# A minibinder against a DUF2291 domain-containing protein

Our target was a DUF2291 domain-containing protein from Neisseriaceae.

Target sequence: MRKLLCGVLIALGLAACGKQEQQAPAVSEPASEAQVQSSYCPPPLGMTAETLLENIDAGLKSTGASARVINKEIVQNECGHDVMMVTDFGGVIIKIDDNQNVLSLAAGYEMTGNTVKDVAHALPAIQVMTSPYGRAKLGELAIGQDLLKALPEVLNAAARQQGEATQDIIRDGYKYSITVENRNVAFVVRKAE

Starting binder: MKEEKKELARKAAREFKGAIKDPEMERIIIDLLSALASYNGQITYEEFKEYLEEAIEEVKKED

The two are predicted to dock like this:
């Protein structure tokens, strides 16, 4: 259960959690420590936490997956607070400032090695990631199709690069990052800059 | 085994038939399933894609 949240934390540039058990290559990611030390708060995405959460809930209900929120934790930090949700497919993290503005959204999951199940987890994760655009189904949104097309590319690149790859997509003022690291898949969206 | 790999493709085709209503989405889902099957070490991308395309045609003719 908590491993799914750790996988999403890795995508946010925190190398502390999701890699400790299998591959302890802490020495291989000095840049992520520097990024964390910078304590940079992402600029606002342009929506309130309430609006984004409503869009996430509506989108997950539309997928037909049993993508229920199982647990929710709120963690205070220098930028405001993070809402950390555990779902049936994986984890969701929303970074929120003191004015209830969303700063970033992340969703991720651990691949099980069962291909049908792993695709079934990718769909609700990507549906969460389209929530800044509203409540439309991921297949109806260009960004949803972009993320679906990118994931195979990142998987193939990770296979060639010893299990790790990242791809960025810039659209409509958003920057989406898709990361595969061994068995972890993570999507992050921030304001483009 | 070859038959076991074809059965995986048939299972995938049935599982996602409701999600594939648009030809472009069908192509995208085929690519994703094939990439994941390969990443999981079950089969090569090209072999799974071949079995999956065949299985999707079979599912479209069922009922």
């Amino acid at each position: 259960m908590r491993k799914l949240l750790c996988g999403v934390l890795i995508a946010l540039g925190l190398a502390a959690c999701g890699k400790q058990e299998q591959q302890a290559p802490a020495v291989s990611e000095p840049a992520s420590e520097a990024q964390v030390q910078s304590s940079y708060c992402p600029p606002p995405l342009g929506m309130t936490a309430e609006t984004l959460l409503e869009n996430i809930d509506a989108g997950l209900k539309s997928t037909g997956a049993s993508a229920r929120v199982i647990n929710k934790e709120i963690v205070q930090n220098e930028c405001g607070h993070d809402v950390m949700m555990v779902t049936d497919f994986g984890g969701v993290i929303i970074k929120i400032d003191d004015n209830q503005n969303v700063l970033s959204l992340a969703a991720g999951y651990e691949m099980t090695g069962n291909t049908v199940k792993d695709v079934a987890h990718a769909l609700p994760a990507i549906q969460v990631m389209t929530s800044p655009y509203g409540r439309a189904k991921l297949g109806e949104l260009a960004i949803g199709q972009d993320l679906l097309k990118a994931l195979p590319e990142v998987l193939n690149a990770a296979a060639r690069q010893q299990g790790e790859a990242t791809q960025d997509i810039i659209r409509d003022g958003y920057k989406y990052s898709i990361t595969v690291e061994n068995r972890n898949v993570a999507f992050v969206v921030r304001k483009a800059e | 085994m070859k038959e076991e790999k074809k059965e995986l493709a048939r299972k995938a085709a049935r599982e996602f038939k409701g999600a594939i209503k648009d030809p472009e989405m069908e192509r995208i889902i085929i690519d994703l399933l094939s990439a994941l099957a390969s990443y999981n070490g079950q089969i090569t991308y090209e072999e799974f894609k071949e079995y999956l395309e065949e299985a999707i045609e079979e599912v479209k003719k069922e009922d």

Every structure and effect here was computed, and none was measured.

## Helix 2 and the target's V119 patch

We began with M1→S and I28→L in the binder. M1 had no lasting contact, while I28, on helix 2, rested against target Q145, L148 and K149. The model said the pair strengthened the interface, and this became our baseline, the design to beat. S1 stayed clear, L28 kept the same partners, and binder A35 gained target L155, though binder D31 loosened from target P152. Leucine's shape may have seated the helix better.

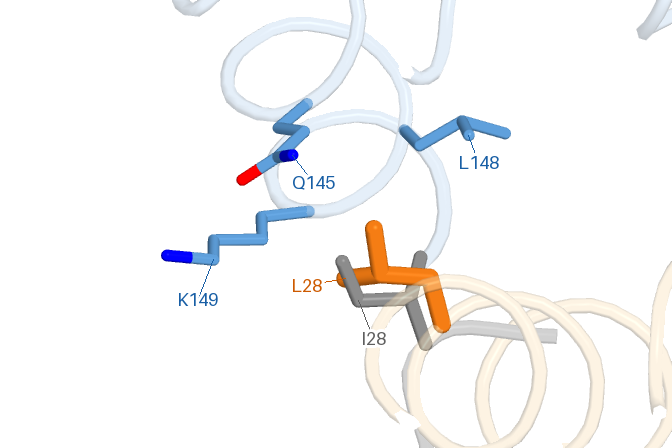
Binder I28→L beside target Q145, L148 and K149, with the old side chain gray, the new one orange and target residues blue. Each close-up shows one of several predicted models, with close polar atoms joined by dashes; a bond that most other predictions lack is treated as absent in the text.

Next came D31→I and A37→N, where the old residues grazed target P152 and T115, respectively. This yielded a binder predicted to grip far less firmly than the baseline. N37 hydrogen-bonded to T115, but I31 found no partner, and binder M25, L28 and L32 each lost some packing. The new bond apparently could not pay for that disturbance.

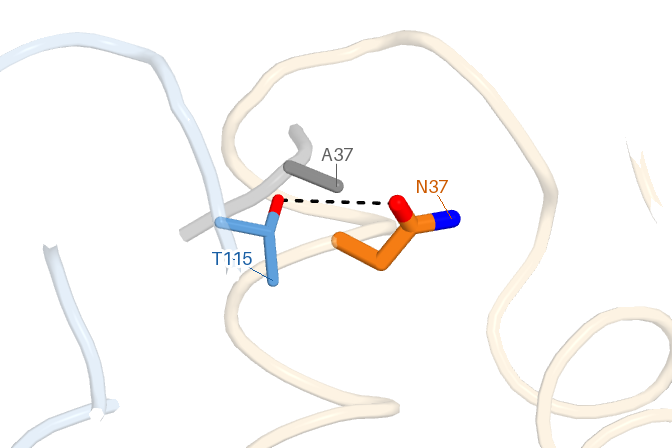
Binder A37→N beside target T115.

On helix 1, we tried K11→R and F16→L. K11 had no stable partner, whereas F16 lay on target V116, V119, A120 and L123. The variant was predicted to bind worse. Neither new side chain held a contact, so leucine probably lacked the ring's reach across this nonpolar patch.

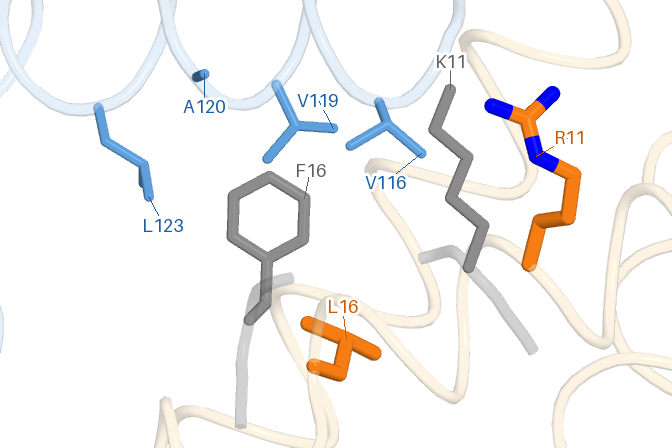
Binder F16→L and K11→R, with target V116, V119, A120 and L123.

Then came L36→M and E53→K. L36 sat among target M111, D118, V119 and L155, while E53, on helix 3, was off the interface. The model said these replacements strengthened binding, and both entered the baseline. M36 kept leucine's partners and added target T115, while K53 stayed clear. The longer, flexible methionine plausibly filled the site better, though it was not tested alone.

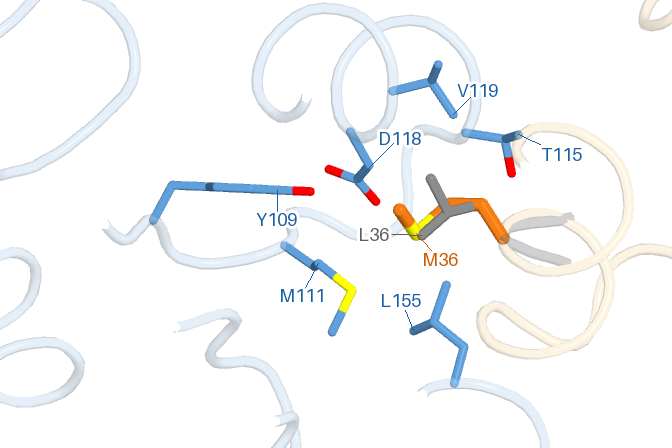
Binder L36→M among target Y109, M111, T115, D118, V119 and L155.

We returned to helix 1 with E15→H and F16→I. E15 leaned on target V116, and F16 on target V119, A120 and L123. The resulting binder was expected to grip less firmly than the baseline. H15 still met V116, but I16 lost the patch, again suggesting that being hydrophobic was not enough.

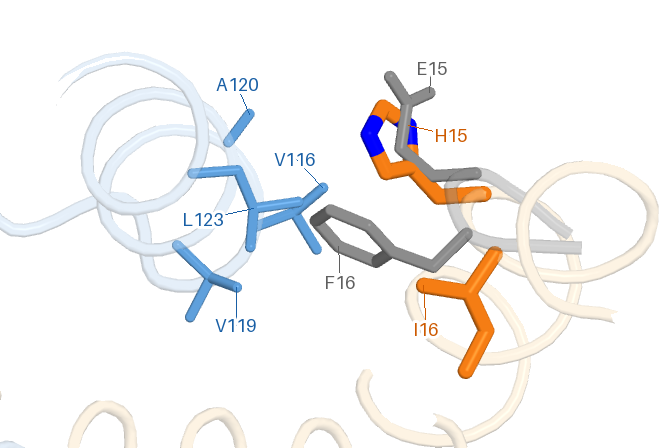
Binder F16→I and E15→H, with target V116, V119, A120 and L123.

## The rim and the two ends of helix 2

Our next design combined E24→R and Y45→H. E24 brushed target Q145 and K149, and Y45, on helix 3, brushed target N156. The variant bound worse in the prediction. R24 only skimmed target G139, E140 and Q145, while H45 hydrogen-bonded to N156. A positive charge near K149 might have been unwelcome, but the contacts gave no clear explanation.

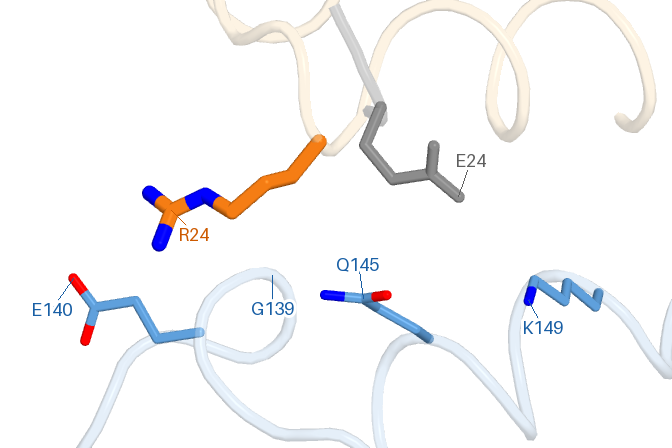
Binder E24→R near target G139, E140, Q145 and K149.

Now consider I29→S and Y39→F. I29 touched target L123. Y39 lay against target M111, L155, A158, A159, V180 and N182, and hydrogen-bonded to the N182 backbone. According to the model, the pair weakened the interface, so the baseline stood. S29 lost its contact, and F39, lacking the hydroxyl, lost the bond and kept only M111, L155 and V180. Either loss could have been responsible.

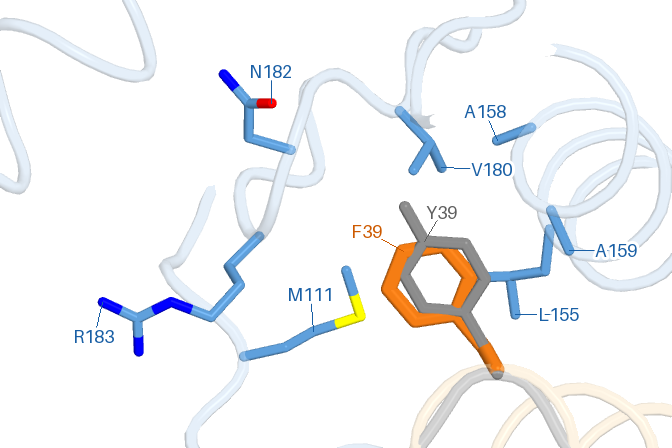
Binder Y39→F among target M111, L155, A158, A159, V180, N182 and R183.

With E15→R and E24→A, we changed the glutamate on target V116 and the one skirting target Q145 and K149. This gave a binder predicted to grip about as firmly, and we kept the baseline. R15 still rested on V116, and A24 just reached Q145. Neither negative charge seemed essential.

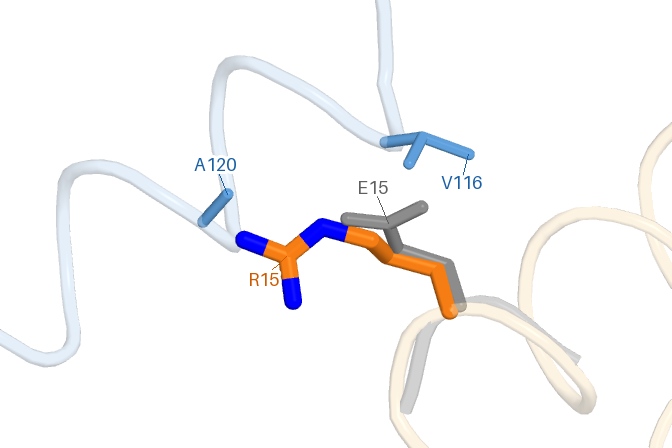
Binder E15→R near target V116 and A120.

Next were M25→R and M36→L. M25 nestled against target G139 and L148, and M36 against target M111, T115, D118, V119 and L155. The variant was computed to bind worse than the baseline. R25 held no contact, and L36 gave up T115. A charged side chain probably suited the surface around L148 poorly, though undoing the methionine at 36 may also have cost something.

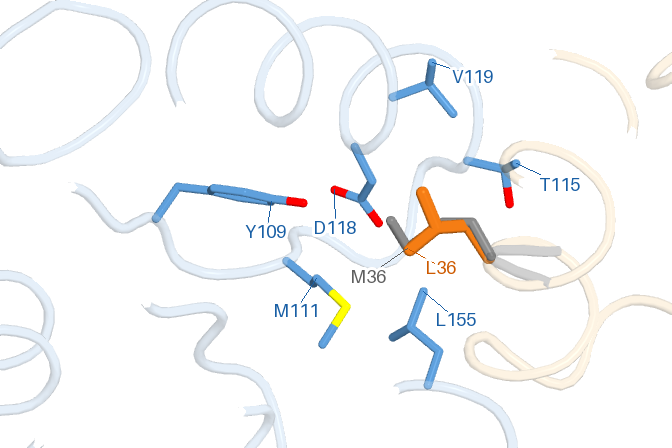
Binder M36→L among target Y109, M111, T115, D118, V119 and L155.

## Around the target's P152 and M111

We then tried A35→R and N40→S. A35 sat against target P152 and L155, while N40 touched target G113 and hydrogen-bonded to target T115, D118 and R183. The model said this greatly weakened the interface. R35 made a salt bridge with target E153 and a hydrogen bond to the target's K149 backbone, but S40 lost all steady contact. The binder shifted, giving up packing on target L148, K149 and L151. Serine was probably too short for the polar network, and arginine may have crowded the helix.

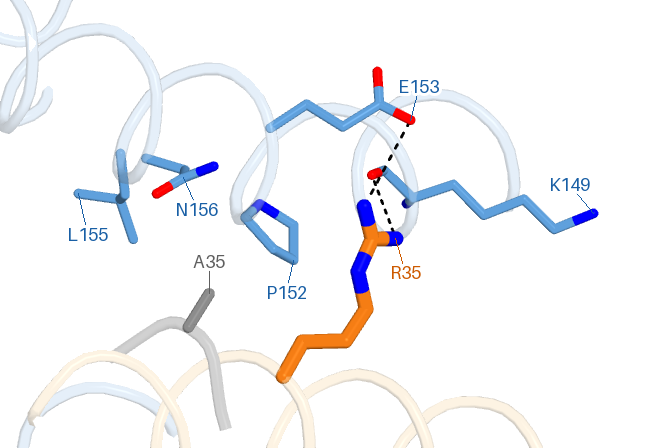
Binder A35→R near target K149, P152, E153, L155 and N156.

Another design paired A35→R with E15→Y, replacing the alanine on target P152 and L155 and the glutamate on target V116. It yielded a binder expected to grip less firmly than the baseline. Y15 added target A120, but R35 kept only P152, and binder M25 and L28 again lost packing. With N40 intact, this pointed toward arginine as a source of disruption.

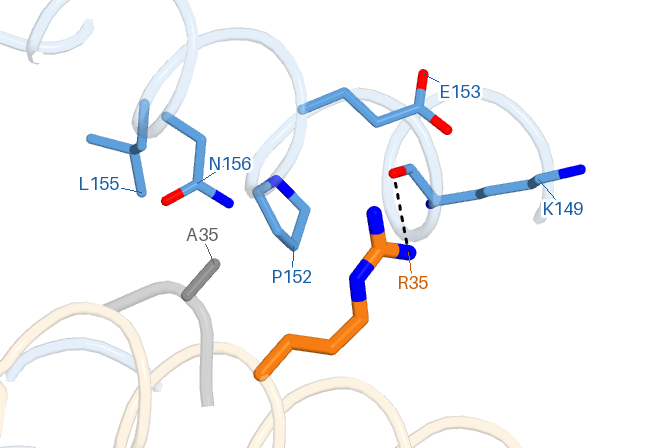
Binder A35→R, shown with target K149, P152, E153, L155 and N156.

Then we combined F16→D and M36→I. F16 covered target V119, A120 and L123, and M36 occupied the site between target M111, T115, D118, V119 and L155. The variant was predicted to bind worse. I36 kept all of methionine's partners, whereas D16 only grazed V119 and L123. A short, charged side chain facing a nonpolar patch was the likelier cause.

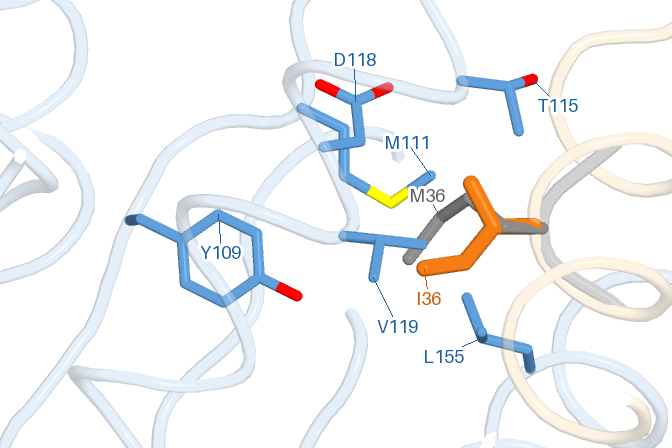
Binder M36→I among target Y109, M111, T115, D118, V119 and L155.

Take D31→V and A35→N. D31 had marginal contact with target P152, and A35 rested on target P152 and L155. The model said the interface weakened, leaving the baseline in place. V31 stayed marginal. N35 traded L155 for a hydrogen bond to target N156, and binder Y39 slipped off target A158 and V180. The polar gain seemingly came at the expense of close packing.

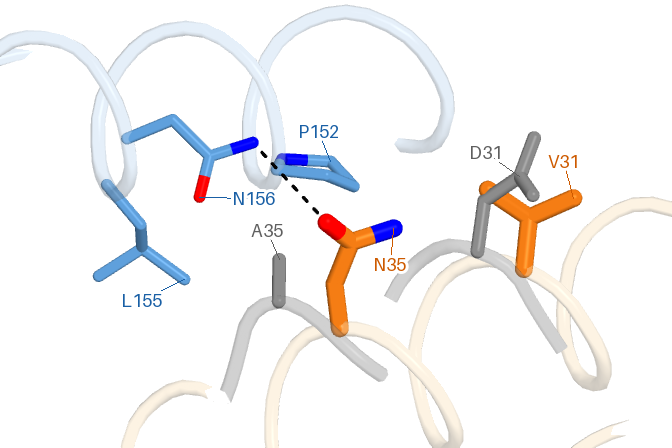
Binder A35→N and D31→V, with target P152, L155 and N156.

We also enlarged a pair of alanines with A12→F and A35→L. A12 skimmed target V116, and A35 faced target P152 and L155. The result was predicted to grip far less firmly than the baseline. The model could not place this binder reliably, so there were no new contacts to interpret. Crowding at either site was a possibility.

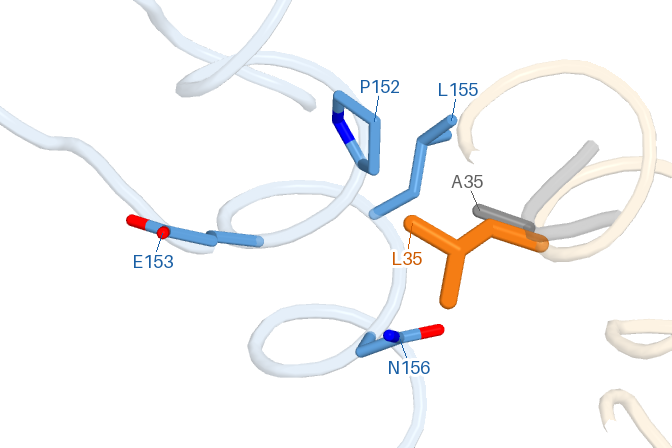
Binder A35→L, laid onto the earlier design's pose, with target P152, E153, L155 and N156.

Then came L32→I and A35→I. L32 lay on target V119, L151 and P152, and A35 on target P152 and L155. This variant bound worse in the model. I32 kept its partners and I35 added target N156, but binder Y39 lost target V180. Extra bulk at 35 may have nudged the tyrosine, though isoleucine's branching at 32 could also have mattered.

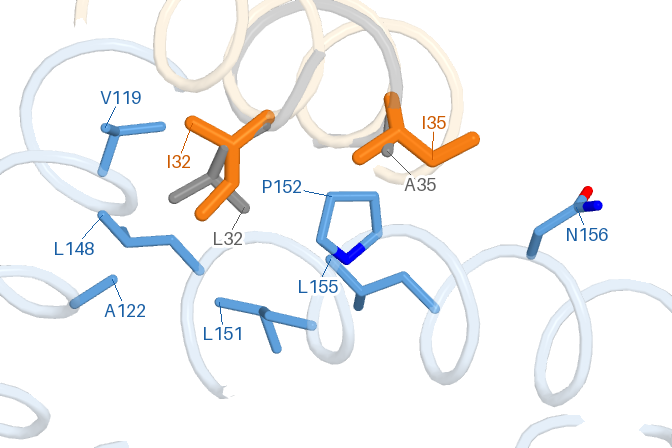
Binder L32→I and A35→I among target V119, A122, L148, L151, P152, L155 and N156.

## The whole interface

The best design carried M1→S, I28→L, L36→M and E53→K. It was predicted to bind far better than the start, with a confidently modelled interface.

Final binder: SKEEKKELARKAAREFKGAIKDPEMERLIIDLLSAMASYNGQITYEEFKEYLKEAIEEVKKED

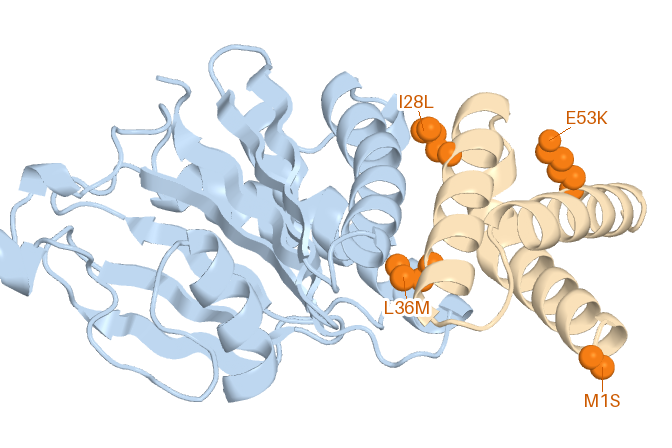
The final complex, with the target pale blue, the binder pale orange and side chains that differ from the start as orange spheres.

So what did this target want? The predictions favored a largely nonpolar face on binder helix 2: M25 and L28 by target L148, I29 on target L123, L32 between target V119 and P152, and M36 reaching from target L155 to T115. From helix 1, they favored the aromatic F16 over target V119, A120 and L123. At the end of helix 2, they favored Y39, with its bond to the target's N182 backbone, and N40, bonding to target T115, D118 and R183.

They also favored keeping binder position 35 as small as alanine, since every design with a larger residue there fared worse. Binder positions 15 and 24 looked more forgiving. Because replacements came in pairs, each of these assignments remains an inference. The models argued against shrinking F16 or N40, putting charge at 16 or 25, and gaining a hydrogen bond or salt bridge at the cost of snug packing along helix 2.